# Fitting a helical minibinder to the strands of MraZ

How does a helical binder hold on to a surface built largely from strands? This site on the transcriptional regulator MraZ, from a Deltaproteobacteria bacterium, mixes nonpolar side chains with exposed backbone groups and a scatter of charges. Covering the nonpolar parts is generally favorable, but any polar group cut off from water needs a new partner.

Target sequence: MSNLLGNFPFVLDQKSRIIIPSVFRNTLLEDYSNKIVLVQGLKRNIQVLPEKLHRSIVEELMKFPSYDEDAEVFRRIYTTYAFETEFDKQGRFVLKQELKDYAGIKTEGIITGIGDRMEIWAREVYVQEVESKLNLSGEELVRRAQKLNLKL

Starting binder, 94 residues: HEELFESQAQQFRQILQQFEQNKSNPKEDREERLKQLERLAAALGPEGKEYLEYFVEQIEDNKDDPKVVAKIFELMLEQFPKAFERQAARLRNQ

Predicted starting complex, target first:
């Protein structure tokens, strides 16, 4: 199980490429390969999945009946609208214009790790959807951990 | 402690601007400025060093594109002073 952690501001080059931070590259190459799949995220972000994780998700989605309309939405998101790519020896991969438009990314953004995958965000969206929602008191964090039965 | 991190943020900004403006400087001068930036980033802990390393990697990979390099410097000038401010706030609560 890879352990992708942290967040890093990036700038796209003139070929619309992102450099994956070395800590993420090292984890990906140790546990997986240079093959990744880009998938539209639910919060106007972009998921960056190791190839094997993407395959596992698709396999799980195929277990639902073909007539299940909710499953069909996610099957399309993870297949028809997904983009397979590879990062090069310098850790760069291309972010297609369609994905930039979806996420509101022009020339810069944030690449994050969230355990088993990376995410790509426009900076303003990341502040709104991630940073502001984590501005919680210690008491609130304890309450939420207890609600989830987390041992922290 | 608060004054120390505010001074480090100002020093980082000044050194970073010198690093950006000194395109024609000898290689040795750029290496010395980078070492100064690394020492200041280390005051932020391991995350500061990782951030600096990632920004430097992006600069080196884009050294032939001044527009991209300028955007990287602009982002560094925004992010690192905020990081020093956050570190100062954390130390005040100790």
């Amino acid at each position: 199980m890879s352990n992708l952690l942290g967040n890093f501001p990036f700038v796209l080059d003139q070929k619309s490429r992102i450099i994956i931070p070395s800590v993420f590259r090292n984890t990906l190459l140790e546990d997986y390969s240079n093959k990744i799949v880009l998938v539209q995220g639910l919060k106007r972000n972009i998921q960056v999945l190791p190839e094997k994780l993407h395959r596992s998700i698709v396999e799980e989605l195929m277990k639902f009946p073909s007539y299940d309309e909710d499953a069909e939405v996610f099957r399309r998101i993870y297949t028809t609208y997904a983009f397979e790519t590879e990062f090069d020896k310098q850790g760069r991969f291309v972010l297609k214009q369609e994905l930039k438009d979806y996420a509101g990314i022009k020339t810069e953004g944030i690449i994050t790790g969230i355990g088993d995958r990376m995410e790509i965000w426009a900076r303003e969206v990341y502040v709104q959807e991630v940073e502001s929602k984590l501005n919680l008191s210690g008491e609130e964090l304890v309450r939420r951990a207890q609600k989830l039965n987390l041992k922290l | 402690h608060e004054e120390l991190f505010e001074s480090q943020a100002q020093q980082f900004r000044q050194i970073l601007q010198q690093f950006e403006q000194n395109k024609s400087n000898p290689k040795e001068d750029r290496e010395e400025r980078l070492k100064q930036l690394e020492r200041l980033a280390a005051a932020l802990g391991p995350e500061g060093k990782e951030y600096l390393e990632y920004f430097v990697e992006q600069i080196e990979d884009n050294k032939d594109d001044p527009k991209v390099v300028a955007k990287i410097f602009e982002l560094m000038l925004e992010q690192f002073p905020k990081a020093f401010e956050r570190q100062a706030a954390r130390l005040r609560n100790q």

The binder faces the target with its third and fourth helices. Every structure and outcome here is computed, and none comes from measurement. Each mutant is made from the current lead, initially the starting design, and compared with it.

## 1. I72E

Binder Ile72, in helix 4, rests against target Val11. As far as predicted binding goes, I72E is severely detrimental, and Ile72 stays.

The mutant has no reliable placement on the target, so its contacts cannot be read. A likely cause is the cost of pressing a carboxylate against valine, which offers it neither a countercharge nor a side-chain hydrogen bond.

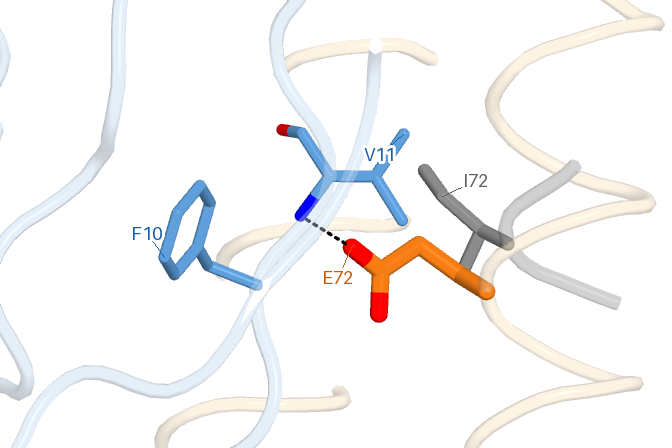
I72E beside target Phe10 and Val11, with the old side chain in gray, the new one in orange and target residues in blue. Throughout, dashed lines are the polar contacts of just the one model drawn; some don't hold up in repeat predictions, and the text doesn't count them.

## 2. Y51N

Binder Tyr51, in helix 3, lies against target Phe8. The Y51N replacement enhances predicted affinity, and this mutant becomes the current lead.

Asn51 only grazes target Asn7 and Phe8, so new contacts do not readily explain the gain. Perhaps the bulky ring hinders the seating of the helix, which a small amide leaves free to settle.

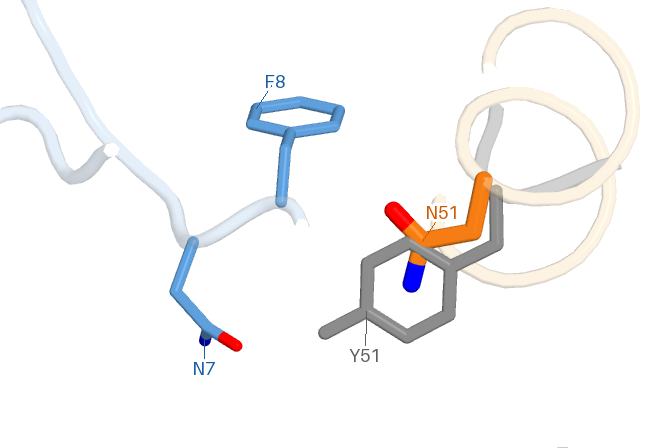
Y51N next to target Asn7 and Phe8.

## 3. Y54N

Binder Tyr54, in helix 3, nestles among target Phe8, Pro9, Phe10, Ile19 and Pro21 and hydrogen-bonds to the Ile19 backbone. Where Y54N is made, modelled affinity falls steeply, and the replacement is dropped.

Asn54 reaches only target Phe8 and Pro21, and the backbone bond is gone. Asparagine appears too short to cover this nonpolar patch or to stand in for the tyrosine hydroxyl.

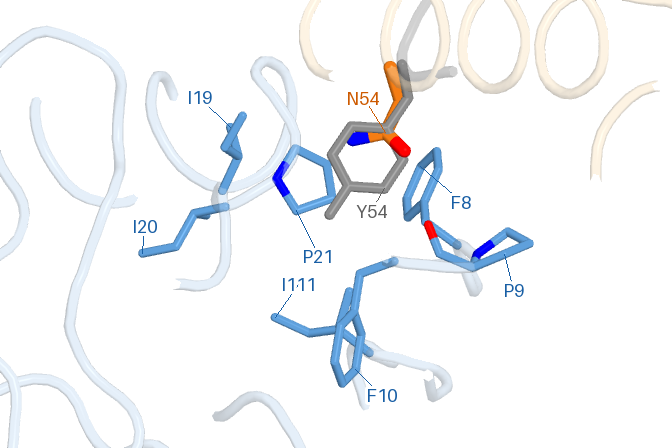
Y54N among target residues including Phe8, Phe10, Ile19 and Pro21.

## 4. Q58F

Binder Gln58, a turn further along helix 3, hydrogen-bonds to the backbone of target Pro9 and Val11 and leans on Phe10. The predicted grip of the Q58F mutant loosens greatly, so the current lead keeps its glutamine.

No dependable bound arrangement emerges. A glutamine amide can both donate and accept hydrogen bonds, which suits an exposed strand edge. Phenylalanine probably leaves those backbone groups unpaired and crowds them as well.

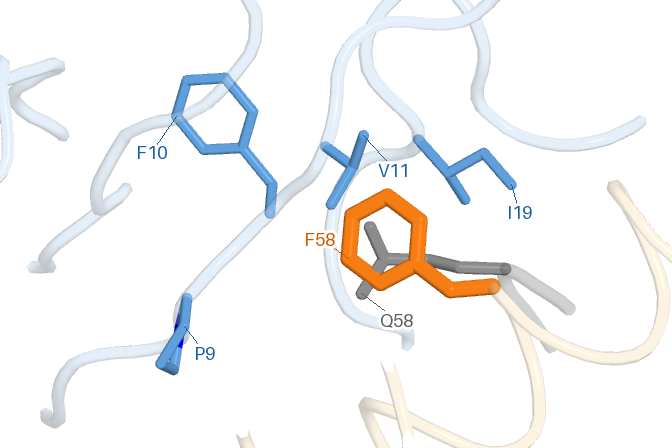
Q58F laid onto the earlier design's pose, near target Pro9, Phe10, Val11 and Ile19.

## 5. K71F

Binder Lys71, in helix 4, lies against target Val11 and Glu108 and forms a salt bridge with the latter. With K71F, the design is expected to rank far below the current lead as a binder, and Lys71 is retained.

Where this mutant would sit is uncertain. Lysine supplies a flexible hydrocarbon stem for the valine and a charged tip for the glutamate. A rigid ring gives up the charge pair and may fit the space poorly.

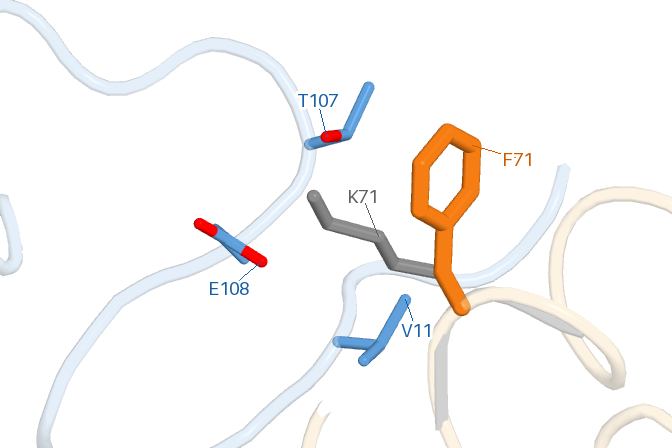
K71F superimposed on the earlier design's pose, with target Val11, Thr107 and Glu108.

## 6. Y54W

This replacement puts tryptophan where binder Tyr54 covers the target patch around Phe8, Phe10 and Pro21 and bonds to the Ile19 backbone. For computed binding, Y54W is strongly detrimental, and it is set aside.

The complex cannot be modelled with confidence. The indole is wider than tyrosine's ring and holds its hydrogen-bond donor elsewhere. Together with Y54N, this suggests that the site depends on tyrosine's particular shape and reach, and that being aromatic is not enough.

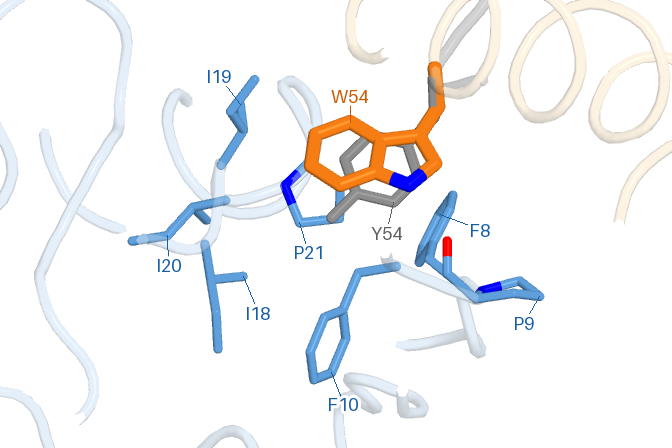
Y54W laid onto the earlier design's pose, amid target residues including Phe8, Phe10, Ile19 and Pro21.

## 7. D65R

Binder Asp65, in the loop between helices 3 and 4, just brushes target Gln14. The D65R replacement reduces predicted affinity and is not carried forward.

Arg65 makes fuller contact with target Gln14, while binder Tyr54 loses its contact with target Pro9. These shifts give no clear explanation. Reversing the charge may be unfavorable here, or the long side chain may disturb the loop.

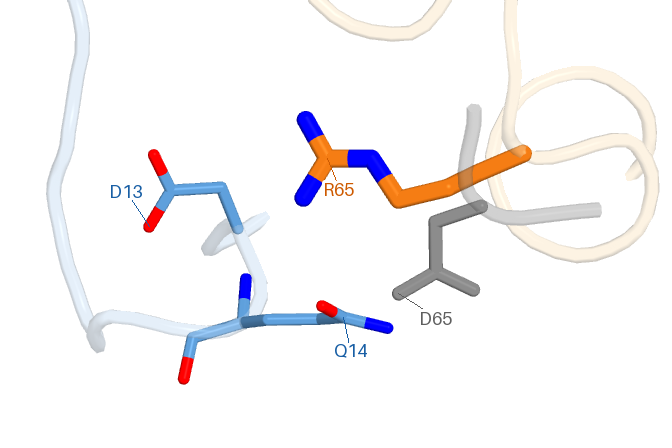
D65R near target Asp13 and Gln14.

## 8. L75F

Binder Leu75, in helix 4, has only glancing contact with target Pro9, Phe10, Val11, Glu108 and Arg123. Where L75F is made, computed affinity declines, so Leu75 remains.

Phe75 presses on target Val11, Glu108 and Arg123. Closer packing need not help: the larger ring may shield charged groups from water or hold helix 4 at a less suitable angle.

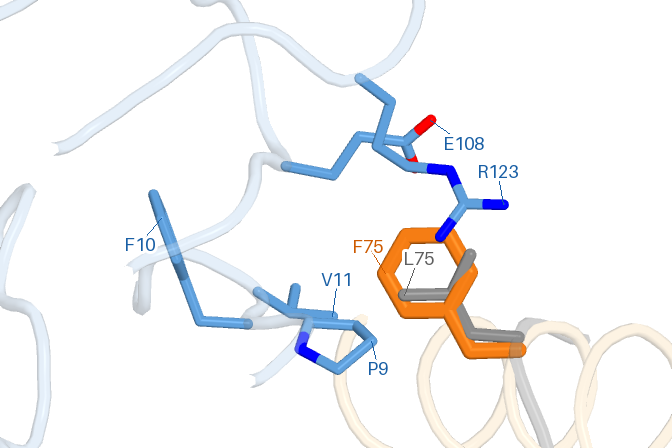
L75F with target Pro9, Phe10, Val11, Glu108 and Arg123.

## 9. A83L

Binder Ala83 sits further along helix 4 and has no consistent contact with the target. The modelled grip of the A83L mutant tightens. It becomes the current lead, carrying Y51N+A83L.

Leu83 has no lasting contact with the target either, but the interface shifts. Binder Asn51 gains a hydrogen bond to the backbone of target Asn7, and binder Leu75 settles onto target Pro9 and Glu108. Binder Tyr54 gives up target Pro9, so that contact seems dispensable. Leucine plausibly acts indirectly, adjusting how the binder's helices pack together and present their side chains.

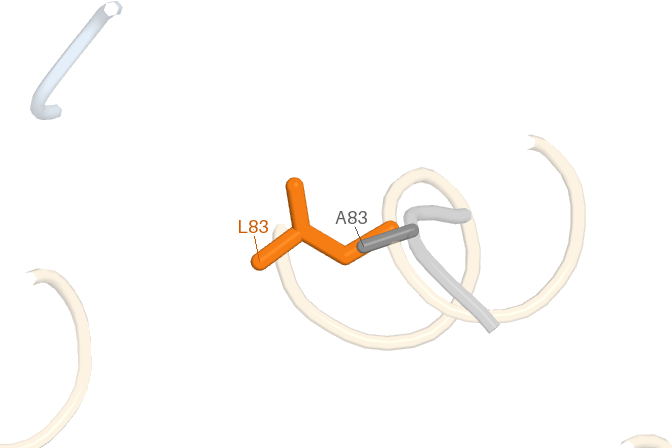
A83L with the old binder laid onto the new pose and no target residue close enough to draw.

## 10. K71R

Binder Lys71 still touches target Val11 and pairs with Glu108. With K71R, the design is predicted to rank alongside the current lead, which stays unchanged.

Arg71 keeps the salt bridge but loses lysine's packing and comes near the like charge of target Arg123. Elsewhere, binder Glu53 gains a hydrogen bond to target Ser22, and binder Leu75 draws away from target Glu108. The contrast with K71F suggests that a flexible, positively charged side chain is what matters here.

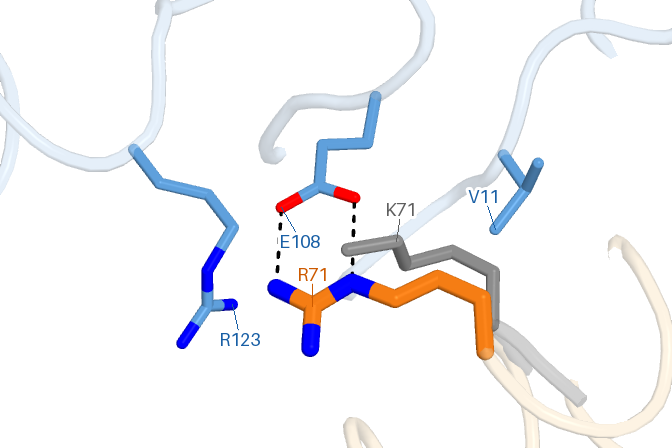
K71R beside target Val11, Glu108 and Arg123.

## 11. D65E

In the current lead, binder Asp65 hydrogen-bonds to target Gln14. As far as predicted binding goes, D65E is neutral, and Asp65 is kept.

Glu65 preserves the bond and adds packing against the same glutamine. Since arginine also packs there yet fares worse, the charge at this position probably matters more than the extra contact.

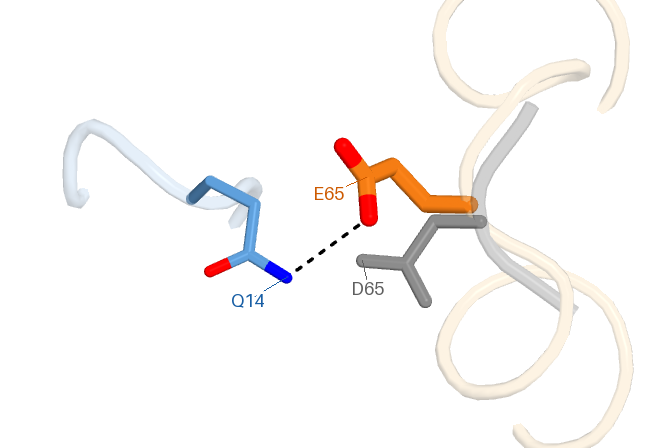
D65E next to target Gln14.

## 12. D61N

Binder Asp61, in helix 3, touches target Ile19 and forms a salt bridge with Arg92, but also lies near the target's negative Asp13. The D61N replacement is neutral with respect to modelled affinity and is not adopted.

Asn61 stays on target Ile19 and hydrogen-bonds to Arg92, while binder Tyr54 picks up target Ile111. Removing the charge removes both an attraction and a repulsion, which may roughly cancel.

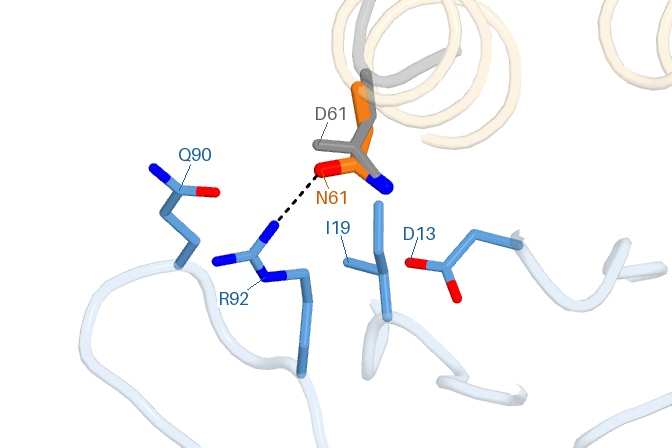
D61N among target Asp13, Ile19, Gln90 and Arg92.

## 13. V68I

Binder Val68, early in helix 4, sits against target Val11. Where V68I is made, predicted affinity is essentially preserved, and the current lead keeps valine.

Ile68 holds that contact and extends to target Asp13. There is apparently room for the added carbon, but hydrocarbon placed against a charged loop residue likely earns little.

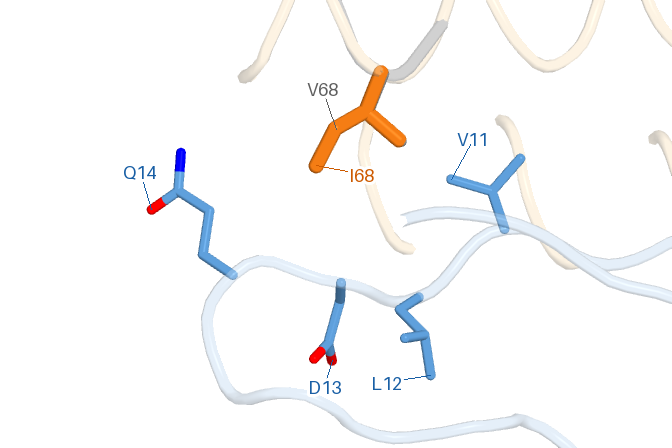
V68I near target Val11, Leu12, Asp13 and Gln14.

## 14. D61S

This replacement shortens binder Asp61, which rests on target Ile19 near the opposing charges of Arg92 and Asp13. The computed grip of the D61S mutant neither tightens nor loosens appreciably, so Asp61 stays.

Ser61 scarcely reaches target Ile19 or Arg92. With both asparagine and serine tolerated, this position seems to make little net contribution, despite its salt bridge.

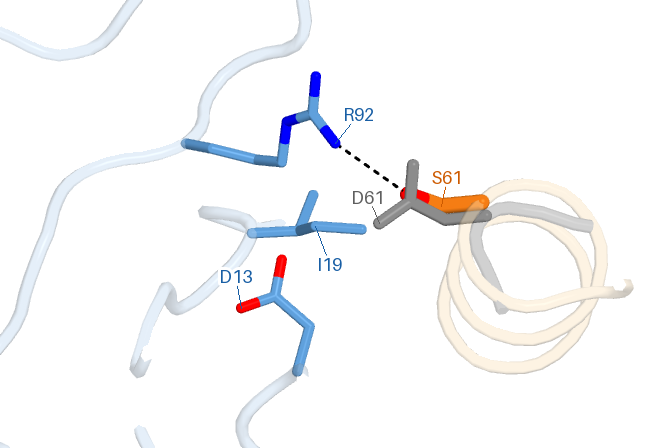
D61S with target Asp13, Ile19 and Arg92.

## 15. A9N

Binder Ala9 lies in helix 1 and makes no persistent contact with the target. With A9N, the design is expected to rank about level with the current lead, and alanine is retained.

Asn9 also stays out of the interface. Presumably the binder accommodates the amide without rearranging its binding face.

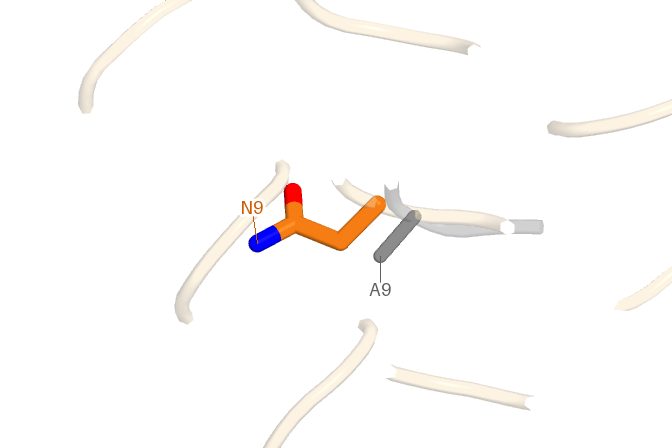
A9N, with no target residue near enough to be shown.

## 16. F55L

Binder Phe55, in helix 3, lies against target Pro9. For predicted binding, F55L is highly detrimental, and Phe55 stays.

Leu55 still touches that proline, and binder Tyr54 regains contact with it. However, binder Glu50 loses target Phe8 and Val23, and binder Asn51 loses its bond to the target Asn7 backbone. Aromatic rings pack well against proline, and this one may also position the neighboring stretch of helix 3 in a way leucine cannot.

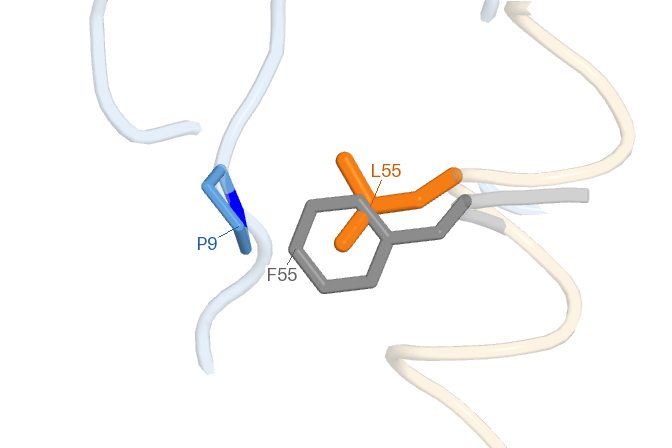
F55L beside target Pro9.

## The final design and what MraZ asks of a binder

The best design overall is Y51N+A83L. It is predicted to bind far better than the starting design, and its interface is modelled with confidence.

Final sequence: HEELFESQAQQFRQILQQFEQNKSNPKEDREERLKQLERLAAALGPEGKENLEYFVEQIEDNKDDPKVVAKIFELMLEQFPKLFERQAARLRNQ

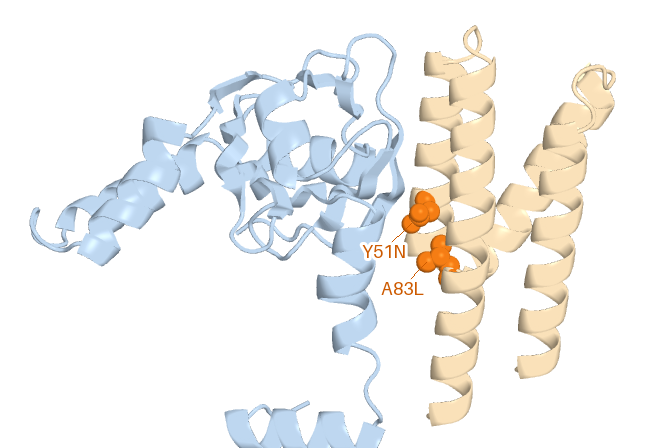
The whole final complex, with the target in pale blue, the binder in pale orange and the side chains changed by Y51N+A83L as orange spheres.

The predictions favor a binder that covers the target strand from Asn7 to Val11 while pairing with its backbone. On binder helix 3, that means tyrosine at 54 to span the nonpolar patch and reach the target Ile19 backbone, phenylalanine at 55 against target Pro9, and glutamine at 58 for the strand edge. On helix 4, it means nonpolar isoleucine at 72 against target Val11, lysine or arginine at 71 for target Glu108, and leucine in preference to phenylalanine at 75. Asparagine is favored over tyrosine at binder position 51, and leucine over alanine at 83, outside the interface.

Binder positions 9, 61 and 68 tolerate the replacements tried, and 65 accepts either acidic residue. The predictions argue against an acid at 72, arginine at 65, new aromatic rings at 58, 71 or 75, and trading away the existing rings at 54 and 55.